Engineer: The target is an MmcQ/YjbR family DNA-binding protein from a Chloroflexota bacterium, possibly a single domain of it. The site is a helical surface with adjoining loops, and the binder is a nanobody.

The target sequence is: MTDRSNGHGPSDLAAAVELAVAGLDDVERREAESAVEFARAGRVFAVVEGQSASYRLTPAVARAALGTPDTTPSQRGSDWVTFRPLTLDRFALDRAIAWLESAWRKAAT

The starting nanobody is: QVQLQESGGGLVQAGGSLRLSCAASGNTRGLKILGWYRQAPGKEREFVAAISVNGITLYADSVKGRFTISRDNAKNTVYLQMNSLKPEDTAVYYCASIRSGYWGQGTQVTVSS

In silico complex, binder last:
């Protein structure tokens, strides 16, 4: 068991995404064996898989996100960004929550 | 304009407990996620715990099982119950509205051995 008393933020990206989702309206949650998907009006806007989260973002937000640590383009599509933080410190947490809100906003019909 | 005011800090011996409160006032309509951060001397401010408007919580690994965050939406108040306190919990504790950018002034928690 690793020592977790050194004051780093939460290690569970999935829990951070769930926190953010709880503050949003009209989110459909689908759990599969390897992933949890979040959809609005039938449009999947975020997926949590293992230690990563993928967000469907506008081109401007996706470009900005890809300029930050621990992000990569996603095979889900050109408007998707994958985030796999090595450390979920307060800045990484803020980005994870902000991108979830942005993806949810984009998913409006 | 939102104001966040912390209370409940103080000096406590290791193993002891404290309960922090954060009262939000002003235009609180957009405060979906409220939480606690802390900053020890010489260290960066770090996340402690957060709670959404409908009660979903998140904790830093270092406090999980010892700290409990809760929220009274009618009073626009968030609480942090801190049990089994350790000297490394010594810090200024800040209430914050996550994503909205509001911060309290901080309350000092000092845990002596």
């Amino acid at each position: 068991m690793t020592d977790r008393s050194n004051g780093h933020g939460p290690s569970d990206l999935a829990a951070a995404v769930e926190l953010a989702v709880a503050g949003l309206d009209d989110v459909e949650r689908r759990e599969a064996e390897s992933a949890v998907e979040f959809a609005r009006a039938g449009r999947v806007f975020a997926v949590v898989e293992g230690q990563s989260a993928s967000y469907r973002l506008t081109p401007a937000v996706a470009r900005a996100a890809l300029g930050t640590p621990d992000t990569t383009p996603s095979q889900r599509g050109s408007d998707w960004v994958t985030f796999r933080p090595l450390t979920l410190d307060r800045f990484a947490l803020d980005r994870a929550i902000a991108w979830l809100e942005s993806a949810w906003r984009k998913a409006a019909t | 304009q939102v104001q966040l005011q912390e209370s409940g800090g103080g000096l406590v011996q290791a193993g002891g407990s404290l309960r922090l409160s954060c009262a939000a006032s002003g235009n609180t309509r957009g405060l979906k996620i409220l939480g606690w951060y802390r900053q020890a001397p010489g260290k960066e401010r770090e996340f402690v715990a957060a709670i959404s408007v409908n009660g979903i919580t998140l904790y830093a690994d270092s406090v999980k099982g010892r700290f409990t965050i809760s929220r009274d939406n009618a009073k626009n108040t968030v609480y942090l119950q801190m049990n089994s306190l350790k000297p490394e919990d010594t810090a200024v504790y800040y209430c914050a509205s996550i994503r909205s950018g509001y911060w309290g002034q901080g309350t000092q928690v000092t845990v002596s051995s």

How do they meet?

Analyst: All structures and outcomes here are computed predictions, untested by experiment. Numbering runs sequentially along each chain, not by an antibody scheme. The binder's I33, I56 and L58 gather around target L19, and its N54 hydrogen-bonds to the backbone of target A22. Among its framework residues, Y37 and R45 meet target R90, F47 rests on P10 and L93, and A60 and D61 reach G9 and S11. Binder R99 forms a salt bridge with target E101. The best design so far serves as the parent for each swap.

Engineer: What happens with I33T and T57S together?

Analyst: The design scores far below the parent, with no reliable pose. Binder I33 in CDR1 lies against target L19, which T57 in CDR2 only grazes. A smaller, polar threonine probably covers that leucine poorly, but the paired swaps cannot be separated.

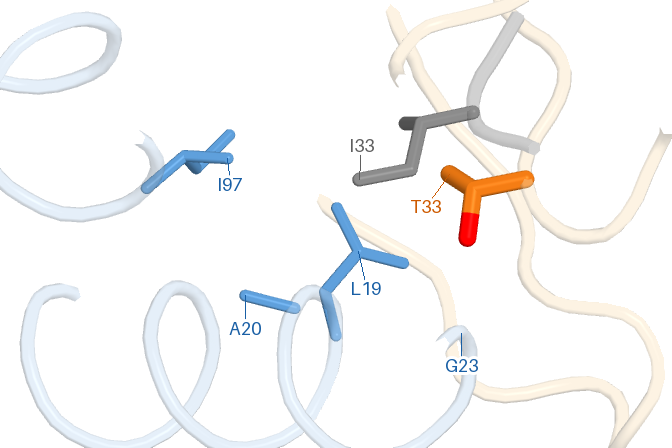
Binder swap I33T is shown with the old side chain in gray, the new one in orange, and target L19, A20, G23 and I97 in blue. Only one of the repeated predictions is pictured each time, with dashes for its possible hydrogen bonds; the discussion ignores those that don't recur across predictions.

Engineer: How about I51M, in CDR2?

Analyst: Predicted binding is essentially unchanged, and the parent stays. Isoleucine and methionine both just brush target L19, so exchanging these hydrophobic side chains seems to matter little.

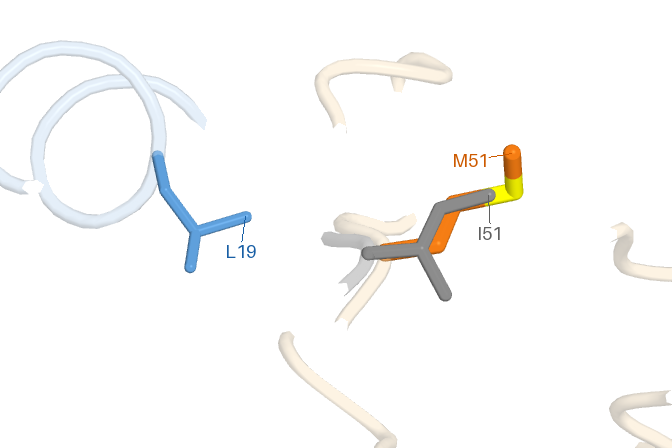
Binder swap I51M is shown beside target L19.

Engineer: What do S52M and L58W do as a pair?

Analyst: They are predicted to be very harmful, leaving the binder's placement uncertain. In the parent's CDR2, S52 skims target L19 and A22, while L58 nestles among P10, A15, A16, L19 and L93. Both replacements are larger, so crowding is plausible at either position.

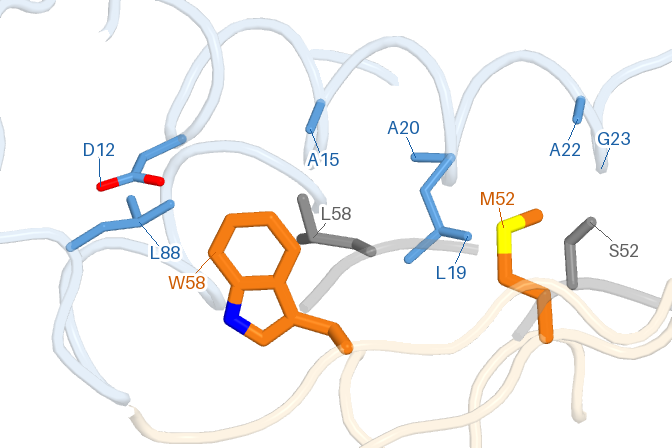
Binder swaps L58W and S52M appear with nearby target residues, including A15, L19, A22 and G23.

Engineer: And N54S?

Analyst: Predicted binding is reduced. The binder's asparagine in CDR2 lies against target A22 and hydrogen-bonds to its backbone. Serine hardly reaches A22 and loses the bond, probably because it is shorter.

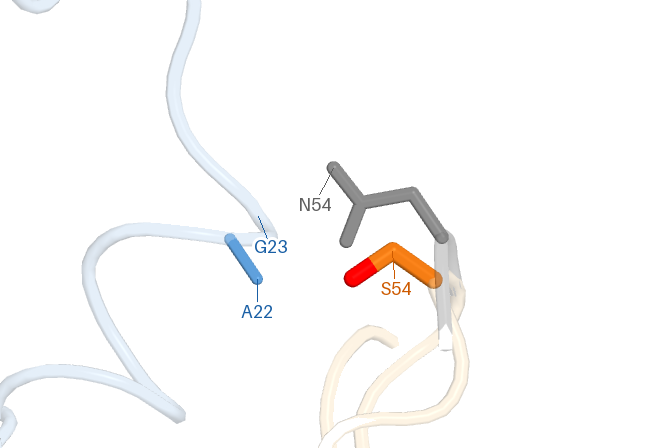
Binder swap N54S is shown near target A22 and G23.

Engineer: What comes of I33L?

Analyst: The modelled interface improves, and this design becomes the parent. Like isoleucine, leucine sits against target L19, and binder S52 now settles onto target A22. Leucine is equally large and similarly hydrophobic but branches farther from the backbone, which may let the surfaces fit more closely.

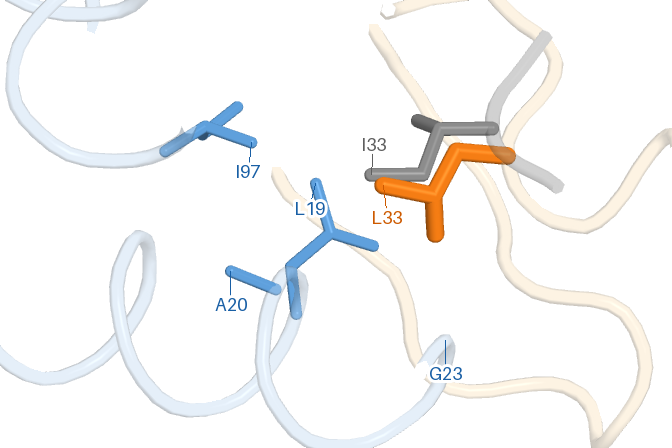
Binder swap I33L is drawn with target L19, A20, G23 and I97.

Engineer: With L33 in place, what does R99F do in CDR3?

Analyst: Predicted binding is sharply reduced, and no dependable pose emerges. In this parent, R99 lies along target I97 and A98 and forms salt bridges with D94 and E101. Phenylalanine cannot pair with those acids, a likely reason for the drop.

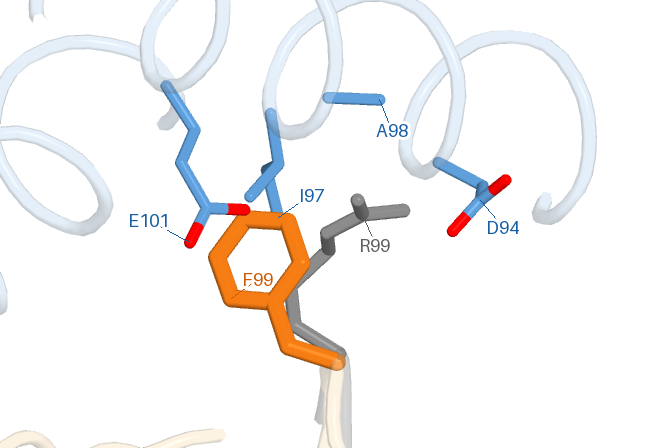
Binder swap R99F, laid onto the parent's pose, is shown with target D94, I97, A98 and E101.

Engineer: Where does S52Y land?

Analyst: Far below the parent, with no convincing arrangement of the complex. The binder's small serine already rests against target A22, so there is probably too little room for a tyrosine ring.

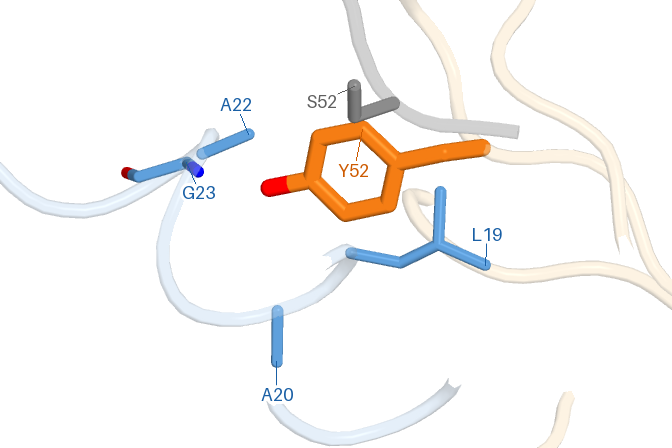
Binder swap S52Y appears beside target L19, A20, A22 and G23.

Engineer: What about R29F, in CDR1?

Analyst: The modelled interface deteriorates badly. The arginine has no lasting target contact, whereas phenylalanine leans on target E101, and the pose shifts. Binder E46 loses target H8, binder F47 and L58 lose P10, and binder D61 comes close to the like-charged target D12. The new contact appears to cost more than it brings.

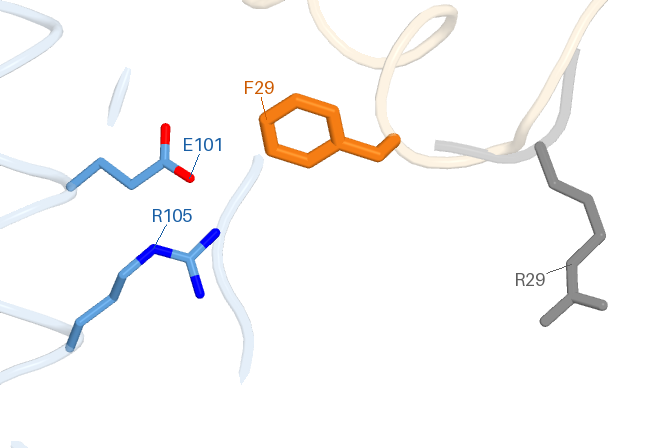
Binder swap R29F is shown near target E101 and R105, with the old binder laid onto the new pose.

Engineer: How does N54Y fare?

Analyst: It is predicted to be very harmful, and the binder has no well-defined position. In this parent N54 only grazes target A22, so lost contacts explain little. The ring may be hard to accommodate in this part of CDR2.

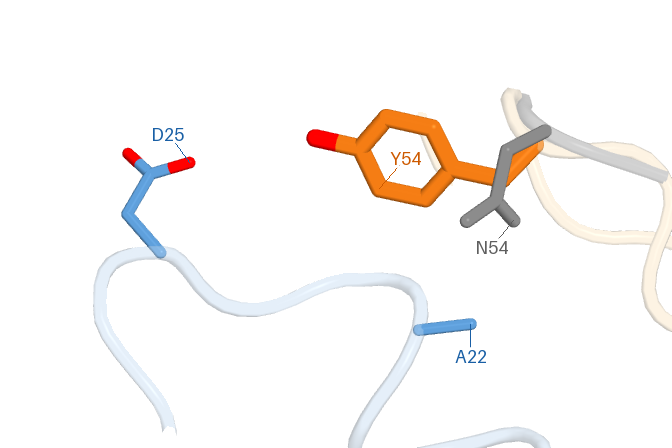
Binder swap N54Y, placed on the parent's pose, is drawn with target A22 and D25.

Engineer: Suppose A50Y is combined with R99Y.

Analyst: That design scores far below the parent and lacks a trustworthy pose. Binder A50 in CDR2 touches target L19, where tyrosine may be too bulky, and Y99 cannot supply arginine's salt bridges to target D94 and E101. Either swap could be responsible.

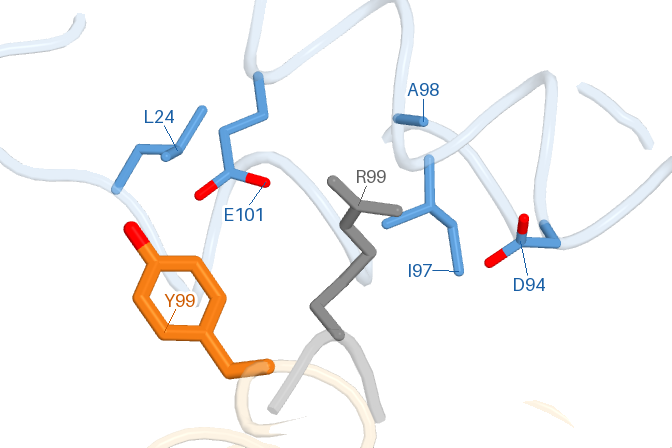
Binder swap R99Y, overlaid on the parent's pose, appears with target L24, D94, I97, A98 and E101.

Engineer: What is the result of S52A with I56V?

Analyst: Predicted binding is improved, so both swaps join L33 in the new parent. Binder A52 keeps serine's contact with target A22, and V56 keeps isoleucine's with L19 and A22. Dropping a hydroxyl and trimming a side chain may suit this nonpolar stretch of helix, but the contacts are the same and neither swap can be credited alone.

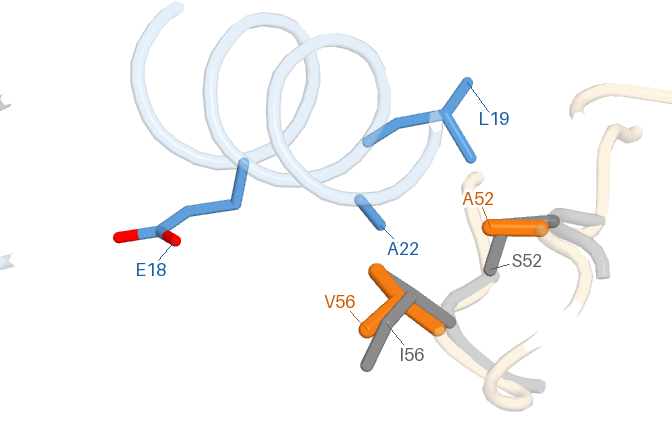
Binder swaps I56V and S52A are shown against target E18, L19 and A22.

Engineer: On that parent, what do N54D and Y59W give?

Analyst: The modelled interface deteriorates severely, with no reliable pose. Binder N54 has only a glancing contact with target A22, as Y59 does with P10. One swap adds negative charge and the other bulk, but such faint contacts do not explain the result.

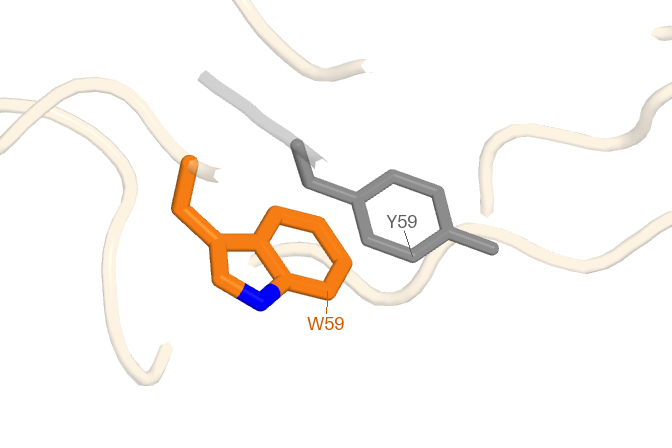
Binder swap Y59W is shown, with no target residue close enough to draw.

Engineer: And R29F paired with V56L?

Analyst: This design scores below the parent. Binder F29 again finds target E101, where arginine has no stable partner. Binder L56 keeps A22 but trades L19 for E18. Binder R99 gains a hydrogen bond to the backbone of G23 yet loses A98, while binder A50 loses L19 and L58 loses L93. Thinner hydrophobic packing may be the cost, though the share of each swap is unclear.

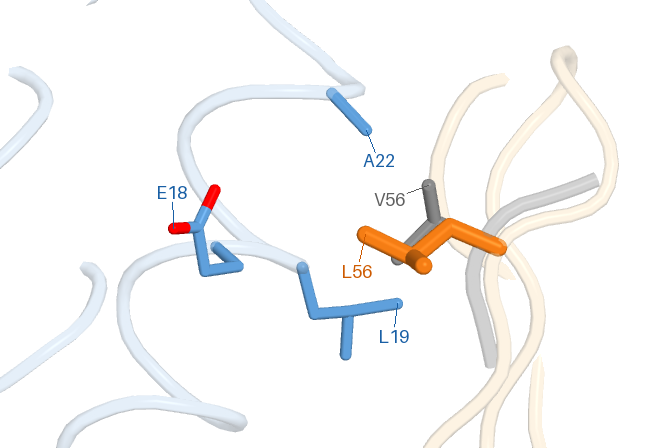
Binder swap V56L is drawn with target E18, L19 and A22.

Engineer: What happens when R99F comes with S100G?

Analyst: Predicted binding is greatly reduced. Binder F99 spreads across target A20, G23, L24, I97 and E101, but arginine's salt bridge and its contact with A98 are gone. Neither serine nor glycine at binder position 100 holds a target contact. Binder L58 also slips off L93, and D61 packs less against S11. The ring's broader contact apparently cannot make up for these losses.

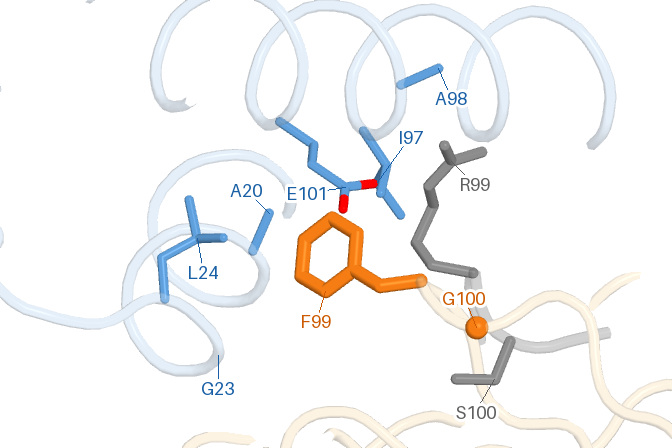
Binder swaps R99F and S100G appear with target A20, G23, L24, I97, A98 and E101.

Engineer: How about I51D?

Analyst: It is predicted to be highly harmful, and the complex has no settled pose. Binder I51 scarcely meets target L19, so its contacts offer little explanation. This position usually faces a nanobody's core, and since methionine is tolerated, a buried charge may be disturbing the support for CDR2.

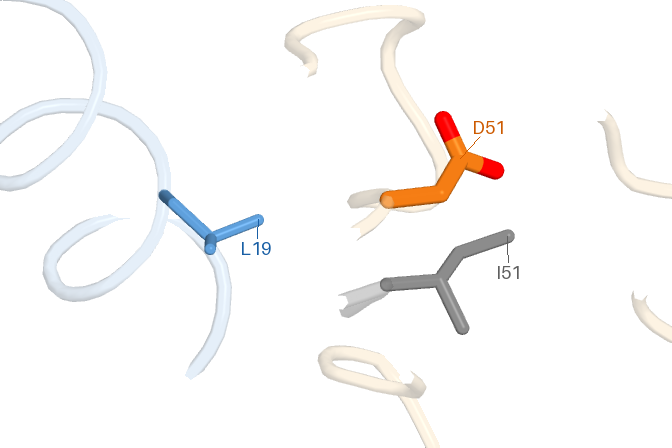
Binder swap I51D is shown near target L19.

Engineer: What does K32R do in CDR1?

Analyst: It is predicted to be harmless, with no clear gain, so the parent keeps K32. Both side chains rest on target G23 and form a salt bridge with D25. Arginine adds a hydrogen bond to the backbone of G23, but the shared positive charge may be what counts.

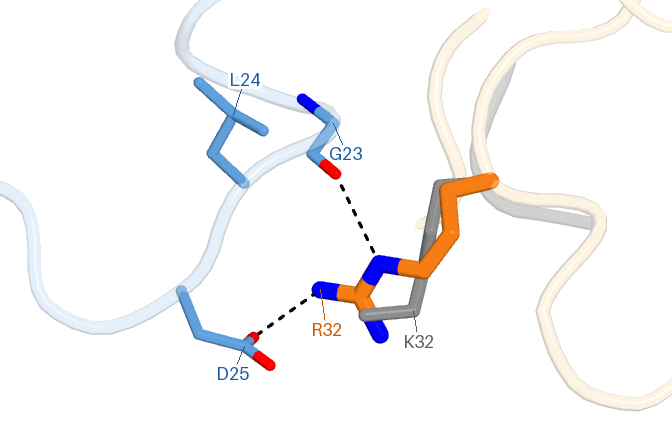
Binder swap K32R is drawn with target G23, L24 and D25.

Engineer: Take L58F together with I98F.

Analyst: The design scores far below the parent, and its placement is unresolved. Binder L58 fits among target P10, A15, A16, L19 and L93, while binder I98 in CDR3 only brushes I97. As with L58W, a ring may overfill the space, but both aromatic swaps at 58 come with another change, so this remains an inference.

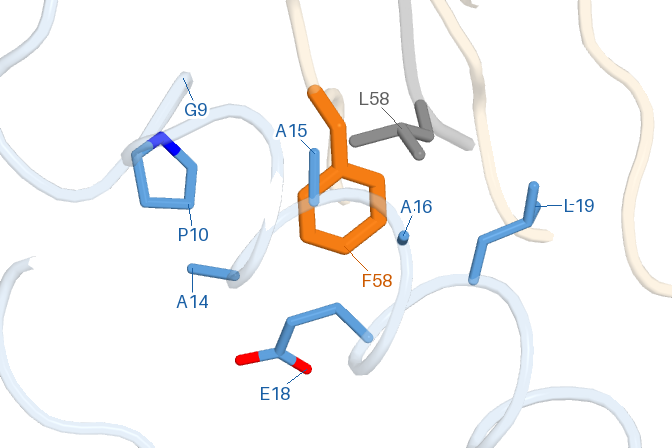
Binder swap L58F appears among target residues including P10, A15, A16 and L19.

Engineer: What about R99F alone, on the parent carrying A52 and V56?

Analyst: The modelled interface deteriorates heavily, again without a dependable pose. Here R99 lies on target I97 and A98 and pairs with E101. The same result on different parents supports a need for positive charge at this position.

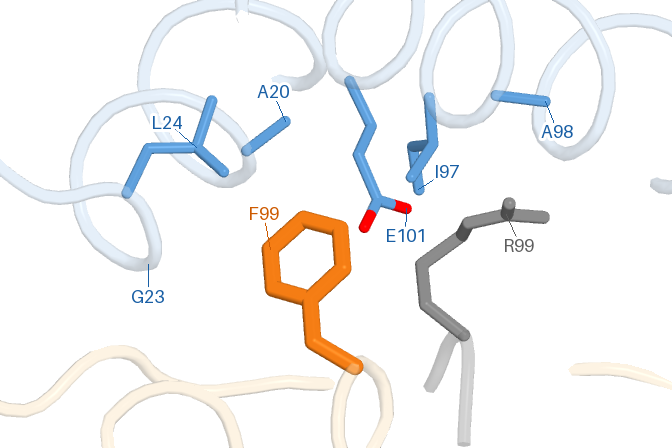
Binder swap R99F is shown with target A20, G23, L24, I97, A98 and E101.

Engineer: And R99K?

Analyst: Predicted binding is reduced, though less than with phenylalanine. Lysine keeps the salt bridge to target E101 and lies against I97 and E101, but loses A98. Charge seems to be only part of the requirement, with arginine's reach and flat end probably helping too.

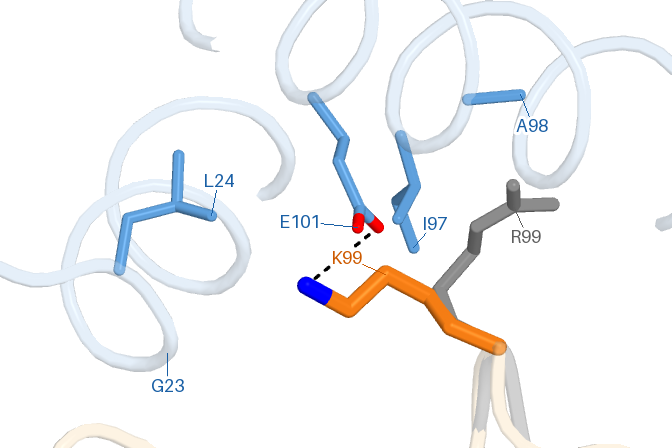
Binder swap R99K is drawn with target G23, L24, I97, A98 and E101.

Engineer: Which design is best overall?

Analyst: The one carrying I33L, S52A and I56V. It scores far above the start, and its interface is predicted with confidence.

Its sequence is: QVQLQESGGGLVQAGGSLRLSCAASGNTRGLKLLGWYRQAPGKEREFVAAIAVNGVTLYADSVKGRFTISRDNAKNTVYLQMNSLKPEDTAVYYCASIRSGYWGQGTQVTVSS

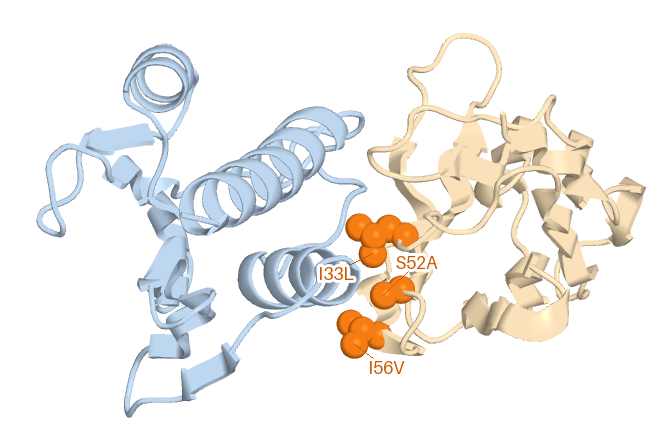
The whole final complex shows the target in pale blue, the binder in pale orange, and side chains that differ from the start as orange spheres.

Engineer: So what does this target want from a binder?

Analyst: The predictions favor compact, nonpolar side chains around target L19, A22 and G23. On the binder, that means leucine at 33, alanine at 50, and alanine at 52 together with valine at 56, beside L58, which also reaches target P10, A15, A16 and L93. Positive residues flank this patch: lysine or arginine at 32 for target D25, and preferably arginine at 99 for E101.

The framework carries contacts too, with Y37 and R45 on target R90, F47 on P10 and L93, and A60 and D61 along the G9 to S11 loop, although no swap tests these directly.

The predictions also favor keeping asparagine at binder position 54 and a hydrophobic residue at 51. They argue against aromatic rings at binder positions 29, 52, 54 and 99 and, less certainly because those swaps come in pairs, at 50 and 58. Against this target, a close fit with well-placed charges is expected to serve better than added bulk.